The target is a TOBE domain-containing protein from Actinomycetota.

Target sequence: MRLSARNQLSASVYEVIHGEVMSTVKVRLPDGQHLTAAITKDAAVELDVAAGDEVIVIVKSTEVMIAKPD

Starting antibody Fv, numbered sequentially along each chain: VH: QVQLQESGPGLVKPSETLSLTCTVSGGSIDGHYWSWIRQPPGKGLEWIGYINRFENTNYNPSLKSRVTISVDTAKNQFSLNLNSVTAADTAVYYCARDRKIIAMLKILGFTMDVWGQGTPVTVSS VL: DIVMTQSPLSLPVTPGEPASMSCRSSQSVQSIIGLNLLDWYLQKPGQSPQLLIYLASKRFSGVSDRFSGSGSGTNFTLKISRVEAEDVGVYYCMQSFQGPLTFGPGTKVDIK

A model of the two together, with the target as the first chain:
């Protein structure tokens, strides 16, 4: 099986917040913008996701939304 | 700001065990992998192995039968034991921090972004 | 094991001029999402190695923009746009795609 990889963004982790079931991983893009990802707590702990980690943010094209600014 | 410092005896007799410790300051053992690397005189770099805070280890197959890497999170240290040394084990030994490259909920690779100063070890009678 | 080779092994340079060196792996170090798990390190005389380039082309924090990395799969290049005296040392490539982690033999850069 091949993964769809059209939207791949390099980022660094700056904060990880562990909830009971899910963990929030906050990442910074090279231009200073940031994104927030939610993954299971088990995955975050197993990978030991930490500030400073390099991550690749993968987003399906159909989940990207565009709006014109006013 | 994160600093690594190797320590241990600089002279080890053949057939004995080489024991080194790397002390991490300015940051935590948690969240990273930690490597040992060595460099024989006038030669290139050889990766020995790594460990994380959960004691997940991986060793170079060339050394696996003789090497143990351990971690002490309370002391913010990790250590190398290399058994049954010979003159071929004479080298400068480095510790390094391995920054994870993560995608698709797995670790794809590592980058050694912080290195210790290195400690020379001579194996001699 | 993935075997890393480098050429040239010795690279005499003139300050102010460009320099280029290559690294080759015995098999692809490219992940299924297209990332190349290939690093470049510089070891200056009497010093420990320091990271220059990771993921084949990304400069590490604080590294001069005179350094650039390129390549994919099995074939990689490090370029110095204008050599300075402080660039003297041995340049190693390293792959982390597959254990064991392996380094190339190094390219020794010296002033002519």

Every structure and binding outcome described here is computed, not measured.

## Variant 1: VH Ile102Phe

After VH Ile102Phe, does predicted binding go down? Yes, it goes down. In CDR-H3, Ile102 rests against target Asp53 and Val55 while its backbone hydrogen-bonds to the backbone of target Glu54 and Ile56. The variant cannot be placed reliably, perhaps because the ring is too bulky for this close pairing. The starting design remains the running best.

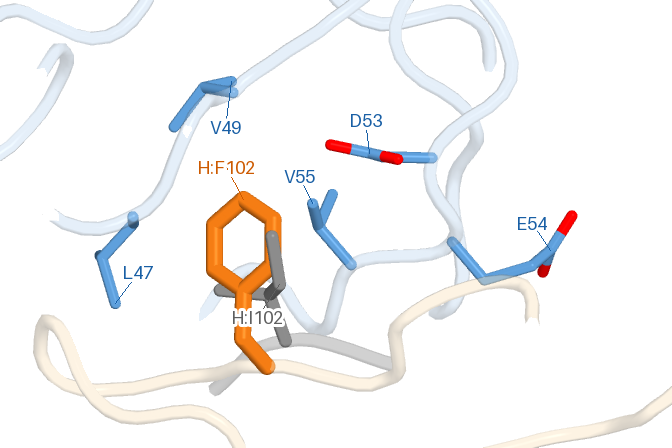
VH Ile102Phe, with the old side chain gray, the new one orange, and target Leu47, Val49, Asp53, Glu54 and Val55 blue. Dashes in these pictures mark polar contacts in a single prediction; the text goes by what most predictions agree on, which may be fewer bonds.

## Variant 2: VH Asp30His and Ile107Trp

Following VH Asp30His and Ile107Trp, how does the binder compare with the running best? It is predicted to bind far worse. Beforehand, Asp30 in CDR-H1 only grazes target Asp48, as Ile107 in CDR-H3 does target Leu47. No dependable complex emerges afterward. Such faint contacts do not explain the loss, and neither substitution can be blamed alone. Both are dropped.

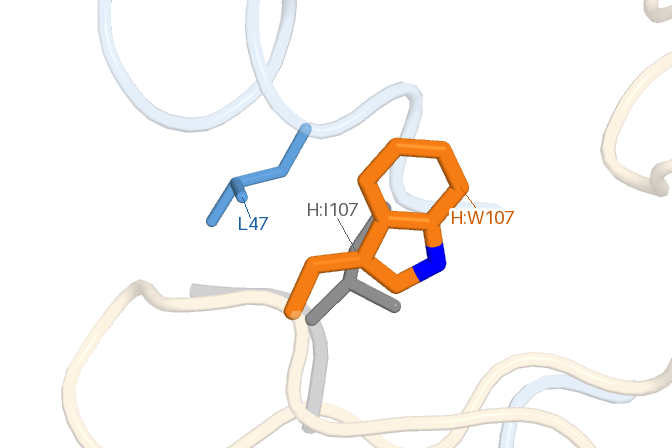
VH Ile107Trp beside target Leu47.

## Variant 3: VH Lys100Thr

What does VH Lys100Thr do to predicted affinity? It lowers it sharply. Lys100 in CDR-H3 forms a salt bridge with target Asp53, hydrogen-bonds to the backbone of target Asp48 and pairs backbones with target Glu54. Short, uncharged threonine probably cannot replace the side-chain interactions, and the binding arrangement becomes uncertain. Lysine stays.

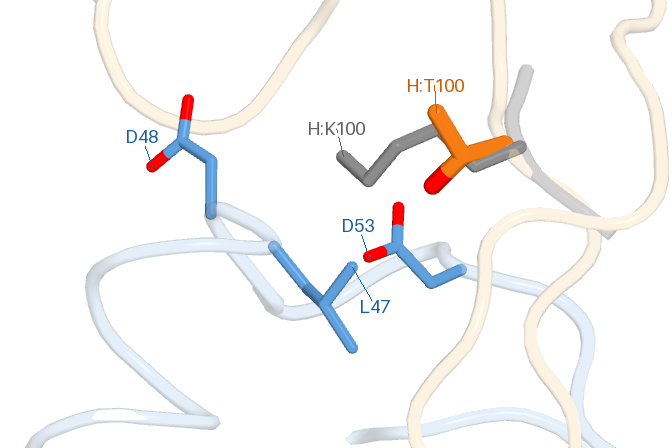
VH Lys100Thr with target Leu47, Asp48 and Asp53.

## Variant 4: VH Thr111Arg

What is the expected affinity change for VH Thr111Arg? An increase. Thr111 in CDR-H3 has no lasting contact with the target, whereas arginine hydrogen-bonds to the backbone of target Gly52. VH Arg99 gives up its own bond there, so the benefit may come from better geometry or from extra positive charge near an acidic surface. This variant becomes the running best.

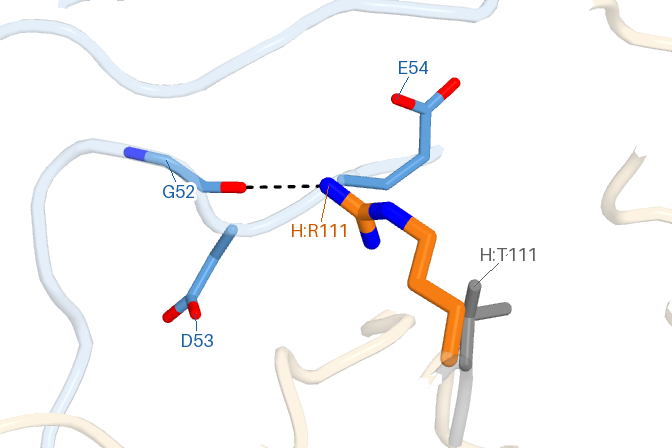
VH Thr111Arg with target Gly52, Asp53 and Glu54.

## Variant 5: VL Leu35Val and Leu101Phe

With VL Leu35Val and Leu101Phe, is modelled binding tighter, looser or the same? Tighter. Position 35 in CDR-L1 lies against target Ile56 before and after, and position 101 in CDR-L3 has no consistent target contact either way. VL Lys58 loses its hydrogen bond to target Ser10. These contacts leave the gain unexplained, and neither substitution is tested alone. Both are carried forward.

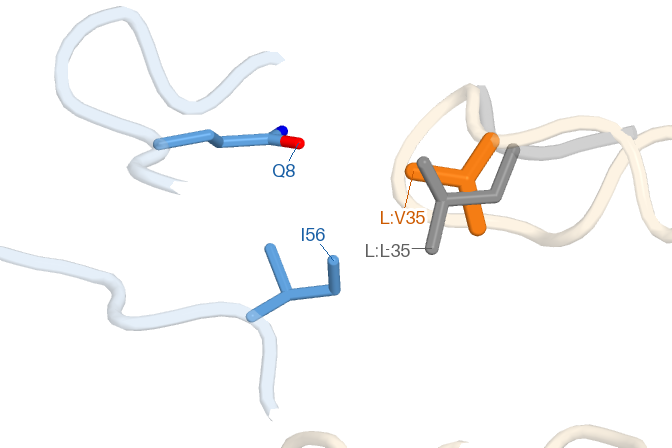
VL Leu35Val with target Gln8 and Ile56.

## Variant 6: VH Lys100His

How does VH Lys100His rate as a change to predicted binding? Very harmful, most likely. Histidine is shorter than lysine and mostly uncharged at neutral pH, making it a poor replacement in the salt bridge to target Asp53. As with threonine, no convincing complex appears, which suggests that this position needs reach, positive charge or both. Lysine is kept.

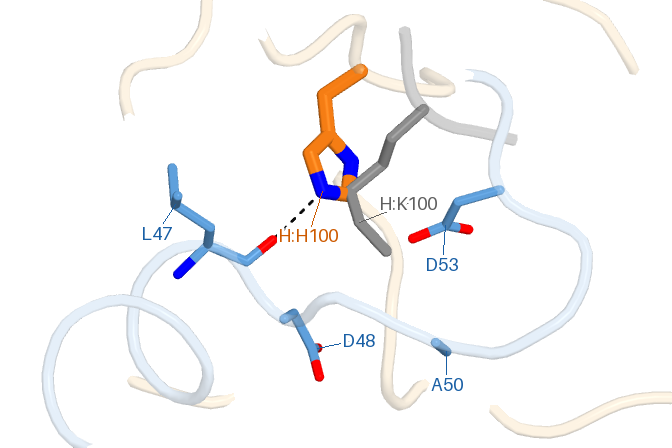
VH Lys100His with target Leu47, Asp48, Ala50 and Asp53.

## Variant 7: VH Leu105Trp

After VH Leu105Trp, does predicted binding go down? No, it goes up instead. Leu105 in CDR-H3 touches target Ile39, Ala43 and Leu47, while tryptophan lies across target Val25, Ala37 and Ile39. Its broad ring plausibly covers this hydrophobic strand surface more fully. Elsewhere, VH Ile107 settles against target Leu47, and VL Ile32 against target Arg2. This is the new running best.

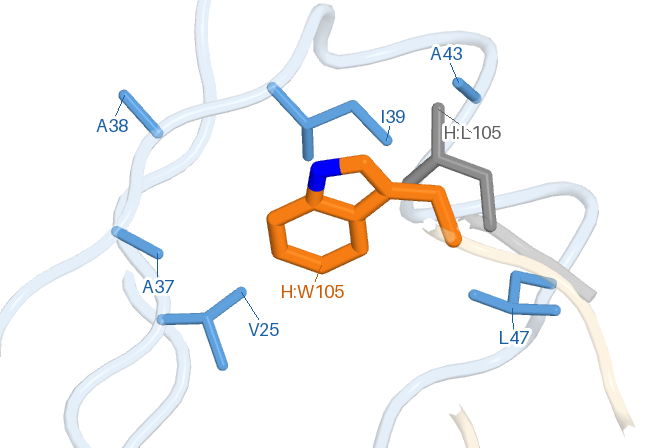
VH Leu105Trp with target Val25, Ala37, Ala38, Ile39, Ala43 and Leu47.

## Variant 8: VL Ile33Asn

Following VL Ile33Asn, how does the binder compare with the running best? It is predicted to bind worse. Ile33 in CDR-L1 nestles against target Ile56 and Ile58, and its backbone hydrogen-bonds to target Gln8. Asparagine merely brushes target Leu3, Gln8 and Ile58. A new hydrogen bond from VL Gln30 to target Arg2 apparently cannot compensate, so isoleucine stays.

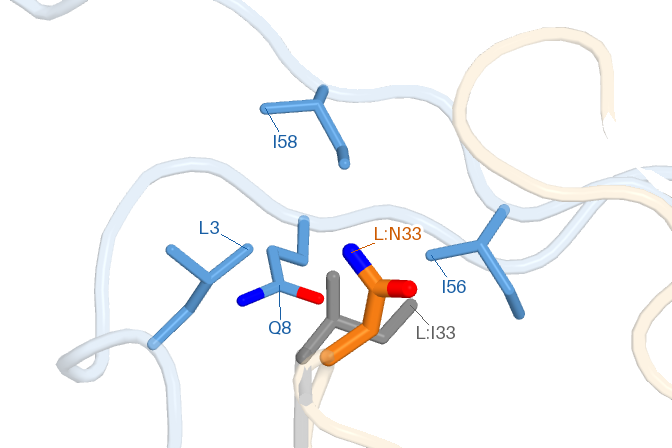
VL Ile33Asn with target Leu3, Gln8, Ile56 and Ile58.

## Variant 9: VH Ile102Lys

What does VH Ile102Lys do to computed affinity? It lowers it greatly. In the running best, Ile102 contacts target Leu47 and Asp53, but the lysine variant has no trustworthy placement. Although acidic residues are close, this side chain probably occupies a partly hydrophobic spot where burying a charge is costly. The substitution is discarded.

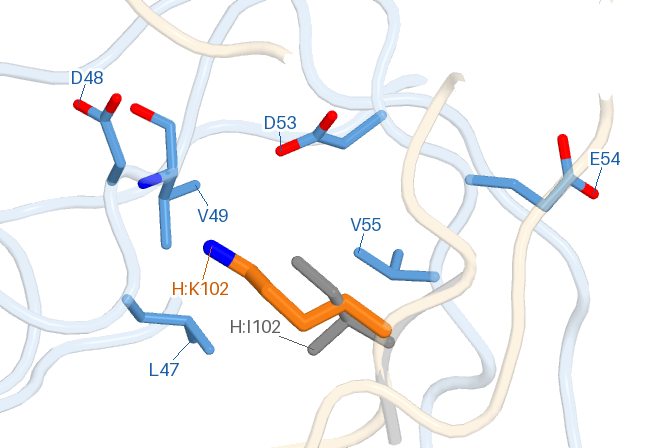
VH Ile102Lys, laid onto the earlier design's pose, with target Leu47, Asp48, Val49, Asp53, Glu54 and Val55.

## Variant 10: VH Arg99Lys

What is the expected affinity change for VH Arg99Lys? A decrease. Arg99 in CDR-H3 leans on target Gly52, which lysine scarcely reaches. Since the charge is preserved, arginine's longer side chain and flat guanidinium group seem to matter. Arginine is retained.

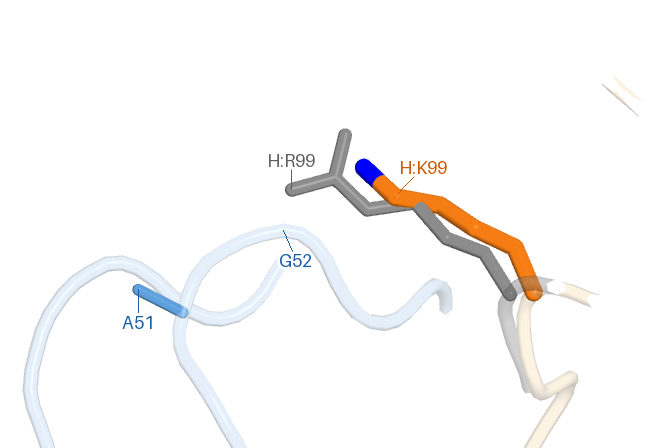
VH Arg99Lys with target Ala51 and Gly52.

## Variant 11: VH Arg53Met and Arg111Asn

With VH Arg53Met and Arg111Asn, is modelled binding tighter, looser or the same? Much looser. Position 53 in CDR-H2 loses its salt bridge to target Asp48, and position 111 its hydrogen bond to the backbone of target Gly52, although VH Arg99 gains a salt bridge to target Glu54. Removing positive charge opposite an acidic surface probably hurts, but each substitution's share is unknown. Neither is kept.

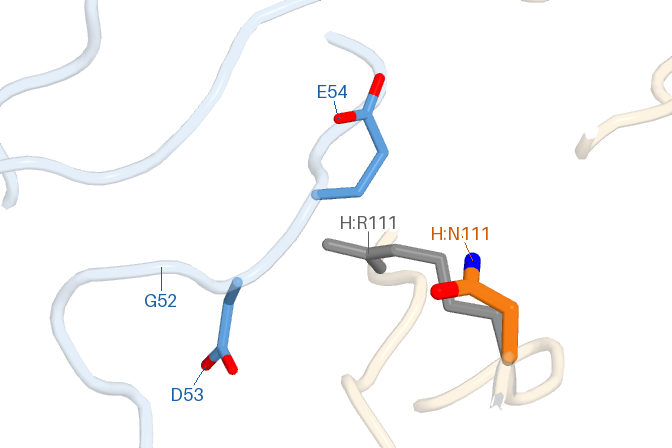
VH Arg111Asn with target Gly52, Asp53 and Glu54.

## Variant 12: VL Leu55Phe

How does VL Leu55Phe rate as a change to predicted binding? Strongly harmful, most likely. Leu55 in CDR-L2 only skims target Glu54 and Ile56, whereas phenylalanine presses against the latter. New polar contacts link VH Arg99, VH Arg111 and VL Gln30 to target Gly52, Glu54 and Arg2, respectively.

However, VH Lys100 loses its backbone pairing with target Glu54, and VH Ile101 and Ile102 lose their packing against target Glu54 and Asp53, respectively. The ring may push CDR-H3 out of its close fit along the strand. Leucine stays.

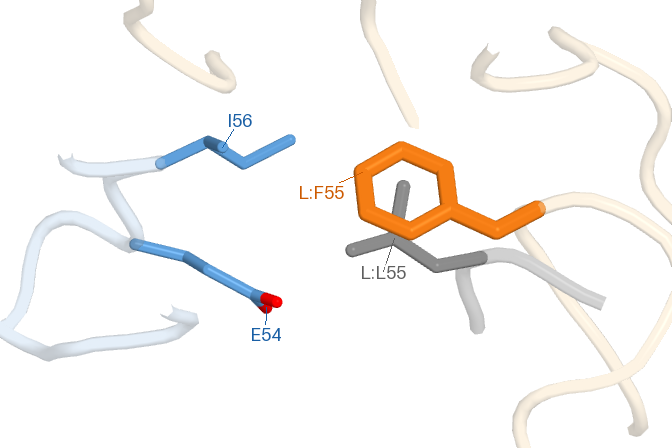
VL Leu55Phe with target Glu54 and Ile56.

## Variant 13: VL Tyr54Ile

After VL Tyr54Ile, does predicted binding go down? No, it stays about level. This framework position loses its hydrogen bond to target Glu54 but still rests against it. Gains elsewhere may offset the loss: the VH Lys100 backbone hydrogen-bonds to target Asp53, VL Ile32 meets target Met1, and VL Lys58 meets target Glu54. The running best keeps tyrosine.

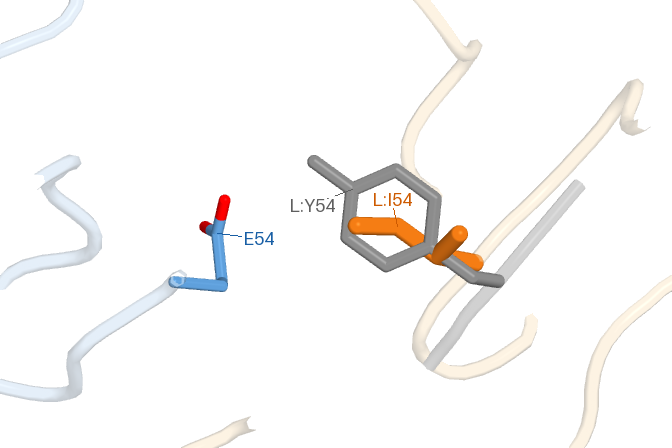
VL Tyr54Ile beside target Glu54.

## Variant 14: VH Ile102Asn

Following VH Ile102Asn, how does the binder compare with the running best? It is predicted to bind far worse, and its position on the target is unresolved. Asparagine is near isoleucine in size, but its polar amide seems ill suited to target Leu47. Together with phenylalanine and lysine, it suggests that both shape and hydrophobicity count here. Isoleucine remains.

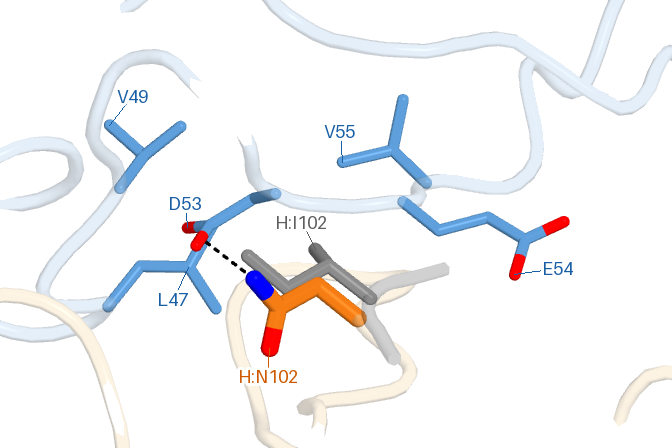
VH Ile102Asn with target Leu47, Val49, Asp53, Glu54 and Val55.

## Variant 15: VH Met104Ala

What does VH Met104Ala do to predicted affinity? It lowers it. Met104 in CDR-H3 lies against target Ile58, which alanine's methyl group hardly reaches, and VH Ile101 also loses its packing against target Glu54. Shortening the side chain probably leaves hydrophobic surface uncovered. Methionine is kept.

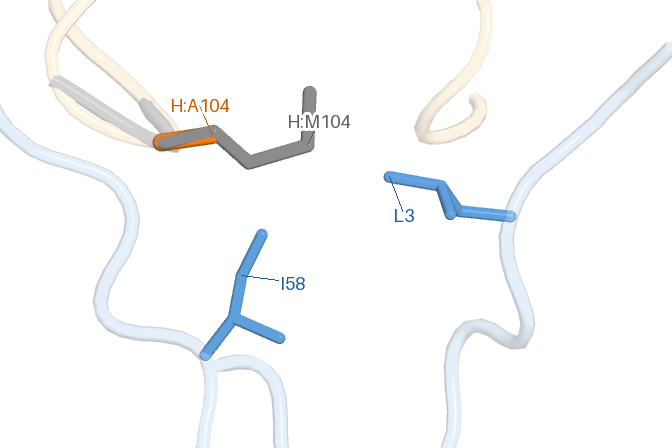
VH Met104Ala with target Leu3 and Ile58.

## Variant 16: VL Ile33Gln

What is the expected affinity change for VL Ile33Gln? A decrease. The backbone hydrogen bond to target Gln8 survives, and VL Ile32 gains contact with target Met1, but the packing against target Ile56 and Ile58 disappears. Asparagine loses that packing too, which points to a need for a hydrophobic side chain. The running best is unchanged.

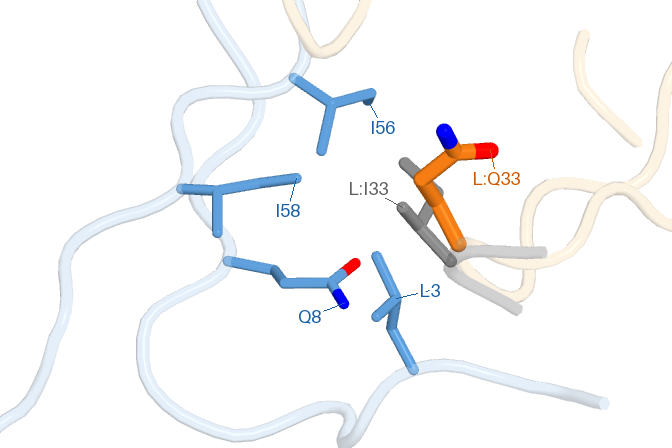
VL Ile33Gln with target Leu3, Gln8, Ile56 and Ile58.

## Variant 17: VH Gly31Pro

With VH Gly31Pro, is modelled binding tighter, looser or the same? Looser. The backbone of Gly31 in CDR-H1 hydrogen-bonds to target Asp48. Proline, which is rigid and lacks a backbone NH, loses that bond and touches target Ala50 instead. New contacts from VH Arg99 to target Gly52 and from VH Ile102 to target Val49 seem not to repay the loss. Glycine stays.

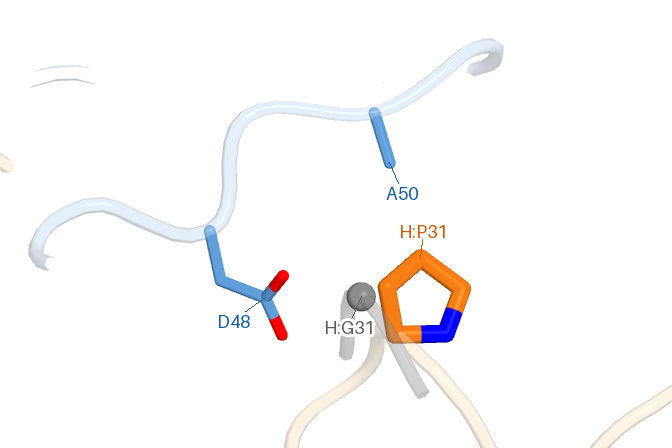
VH Gly31Pro with target Asp48 and Ala50.

## Variant 18: VL Ile32Asp

How does VL Ile32Asp rate as a change to predicted binding? Neutral, most likely. Ile32 in CDR-L1 sits against target Arg2 and Leu3, while aspartate sits against target Met1. Both pair backbones with target Leu3, which may be why such different side chains fare alike. The substitution is not carried forward.

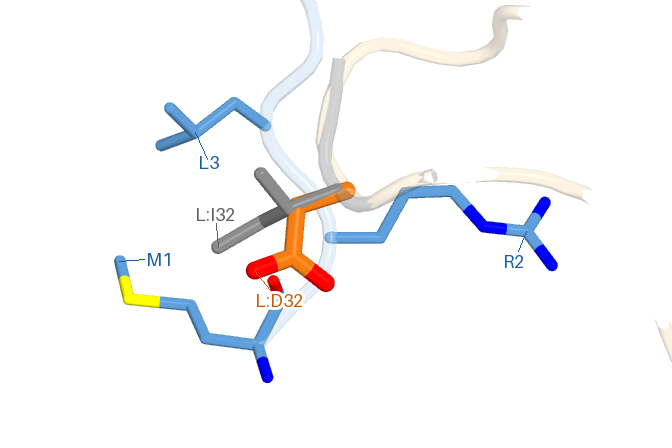
VL Ile32Asp with target Met1, Arg2 and Leu3.

## What the predictions favor

The best design overall is variant 7, which carries VH Leu105Trp and Thr111Arg with VL Leu35Val and Leu101Phe. It is predicted to bind far better than the starting design, with moderate confidence in the modelled interface.

Final sequence: VH: QVQLQESGPGLVKPSETLSLTCTVSGGSIDGHYWSWIRQPPGKGLEWIGYINRFENTNYNPSLKSRVTISVDTAKNQFSLNLNSVTAADTAVYYCARDRKIIAMWKILGFRMDVWGQGTPVTVSS VL: DIVMTQSPLSLPVTPGEPASMSCRSSQSVQSIIGVNLLDWYLQKPGQSPQLLIYLASKRFSGVSDRFSGSGSGTNFTLKISRVEAEDVGVYYCMQSFQGPFTFGPGTKVDIK

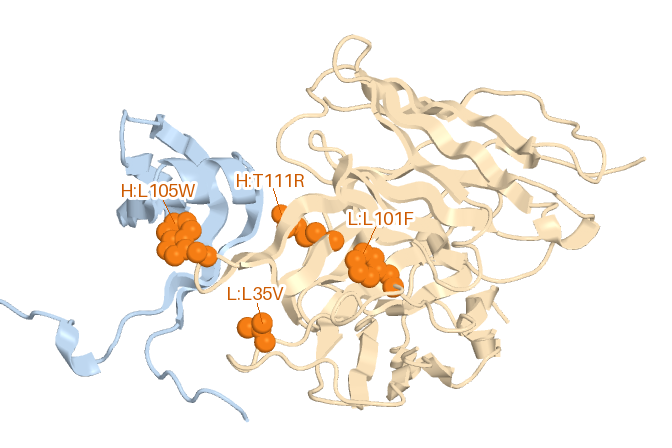
The whole final complex, with the target pale blue, the binder pale orange and the side chains that differ from the start as orange spheres.

The predictions favor a CDR-H3 whose backbone pairs with the target strand at Glu54 and Ile56, with positive side chains around the neighboring acidic surface. VH Lys100 is the best supported of these, bridging to target Asp53. Arginine is preferred at VH 99 and 111, beside target Gly52. VH Arg53 bridges to target Asp48, though it is never tested alone.

The target's hydrophobic surfaces appear to want closely fitting partners: isoleucine at VH 102 by target Leu47, tryptophan at VH 105 over target Val25, Ala37 and Ile39, methionine at VH 104 on target Ile58, and isoleucine at VL 33 on target Ile56 and Ile58. VL 32 and 54 each tolerate the one replacement tried.

The predictions argue against shorter, uncharged residues at VH 100, polar ones at VH 102 or VL 33, phenylalanine at VH 102 or VL 55, alanine at VH 104 and proline at VH 31. New contacts seem to be worth little if they come at the cost of CDR-H3's fit along the target strand.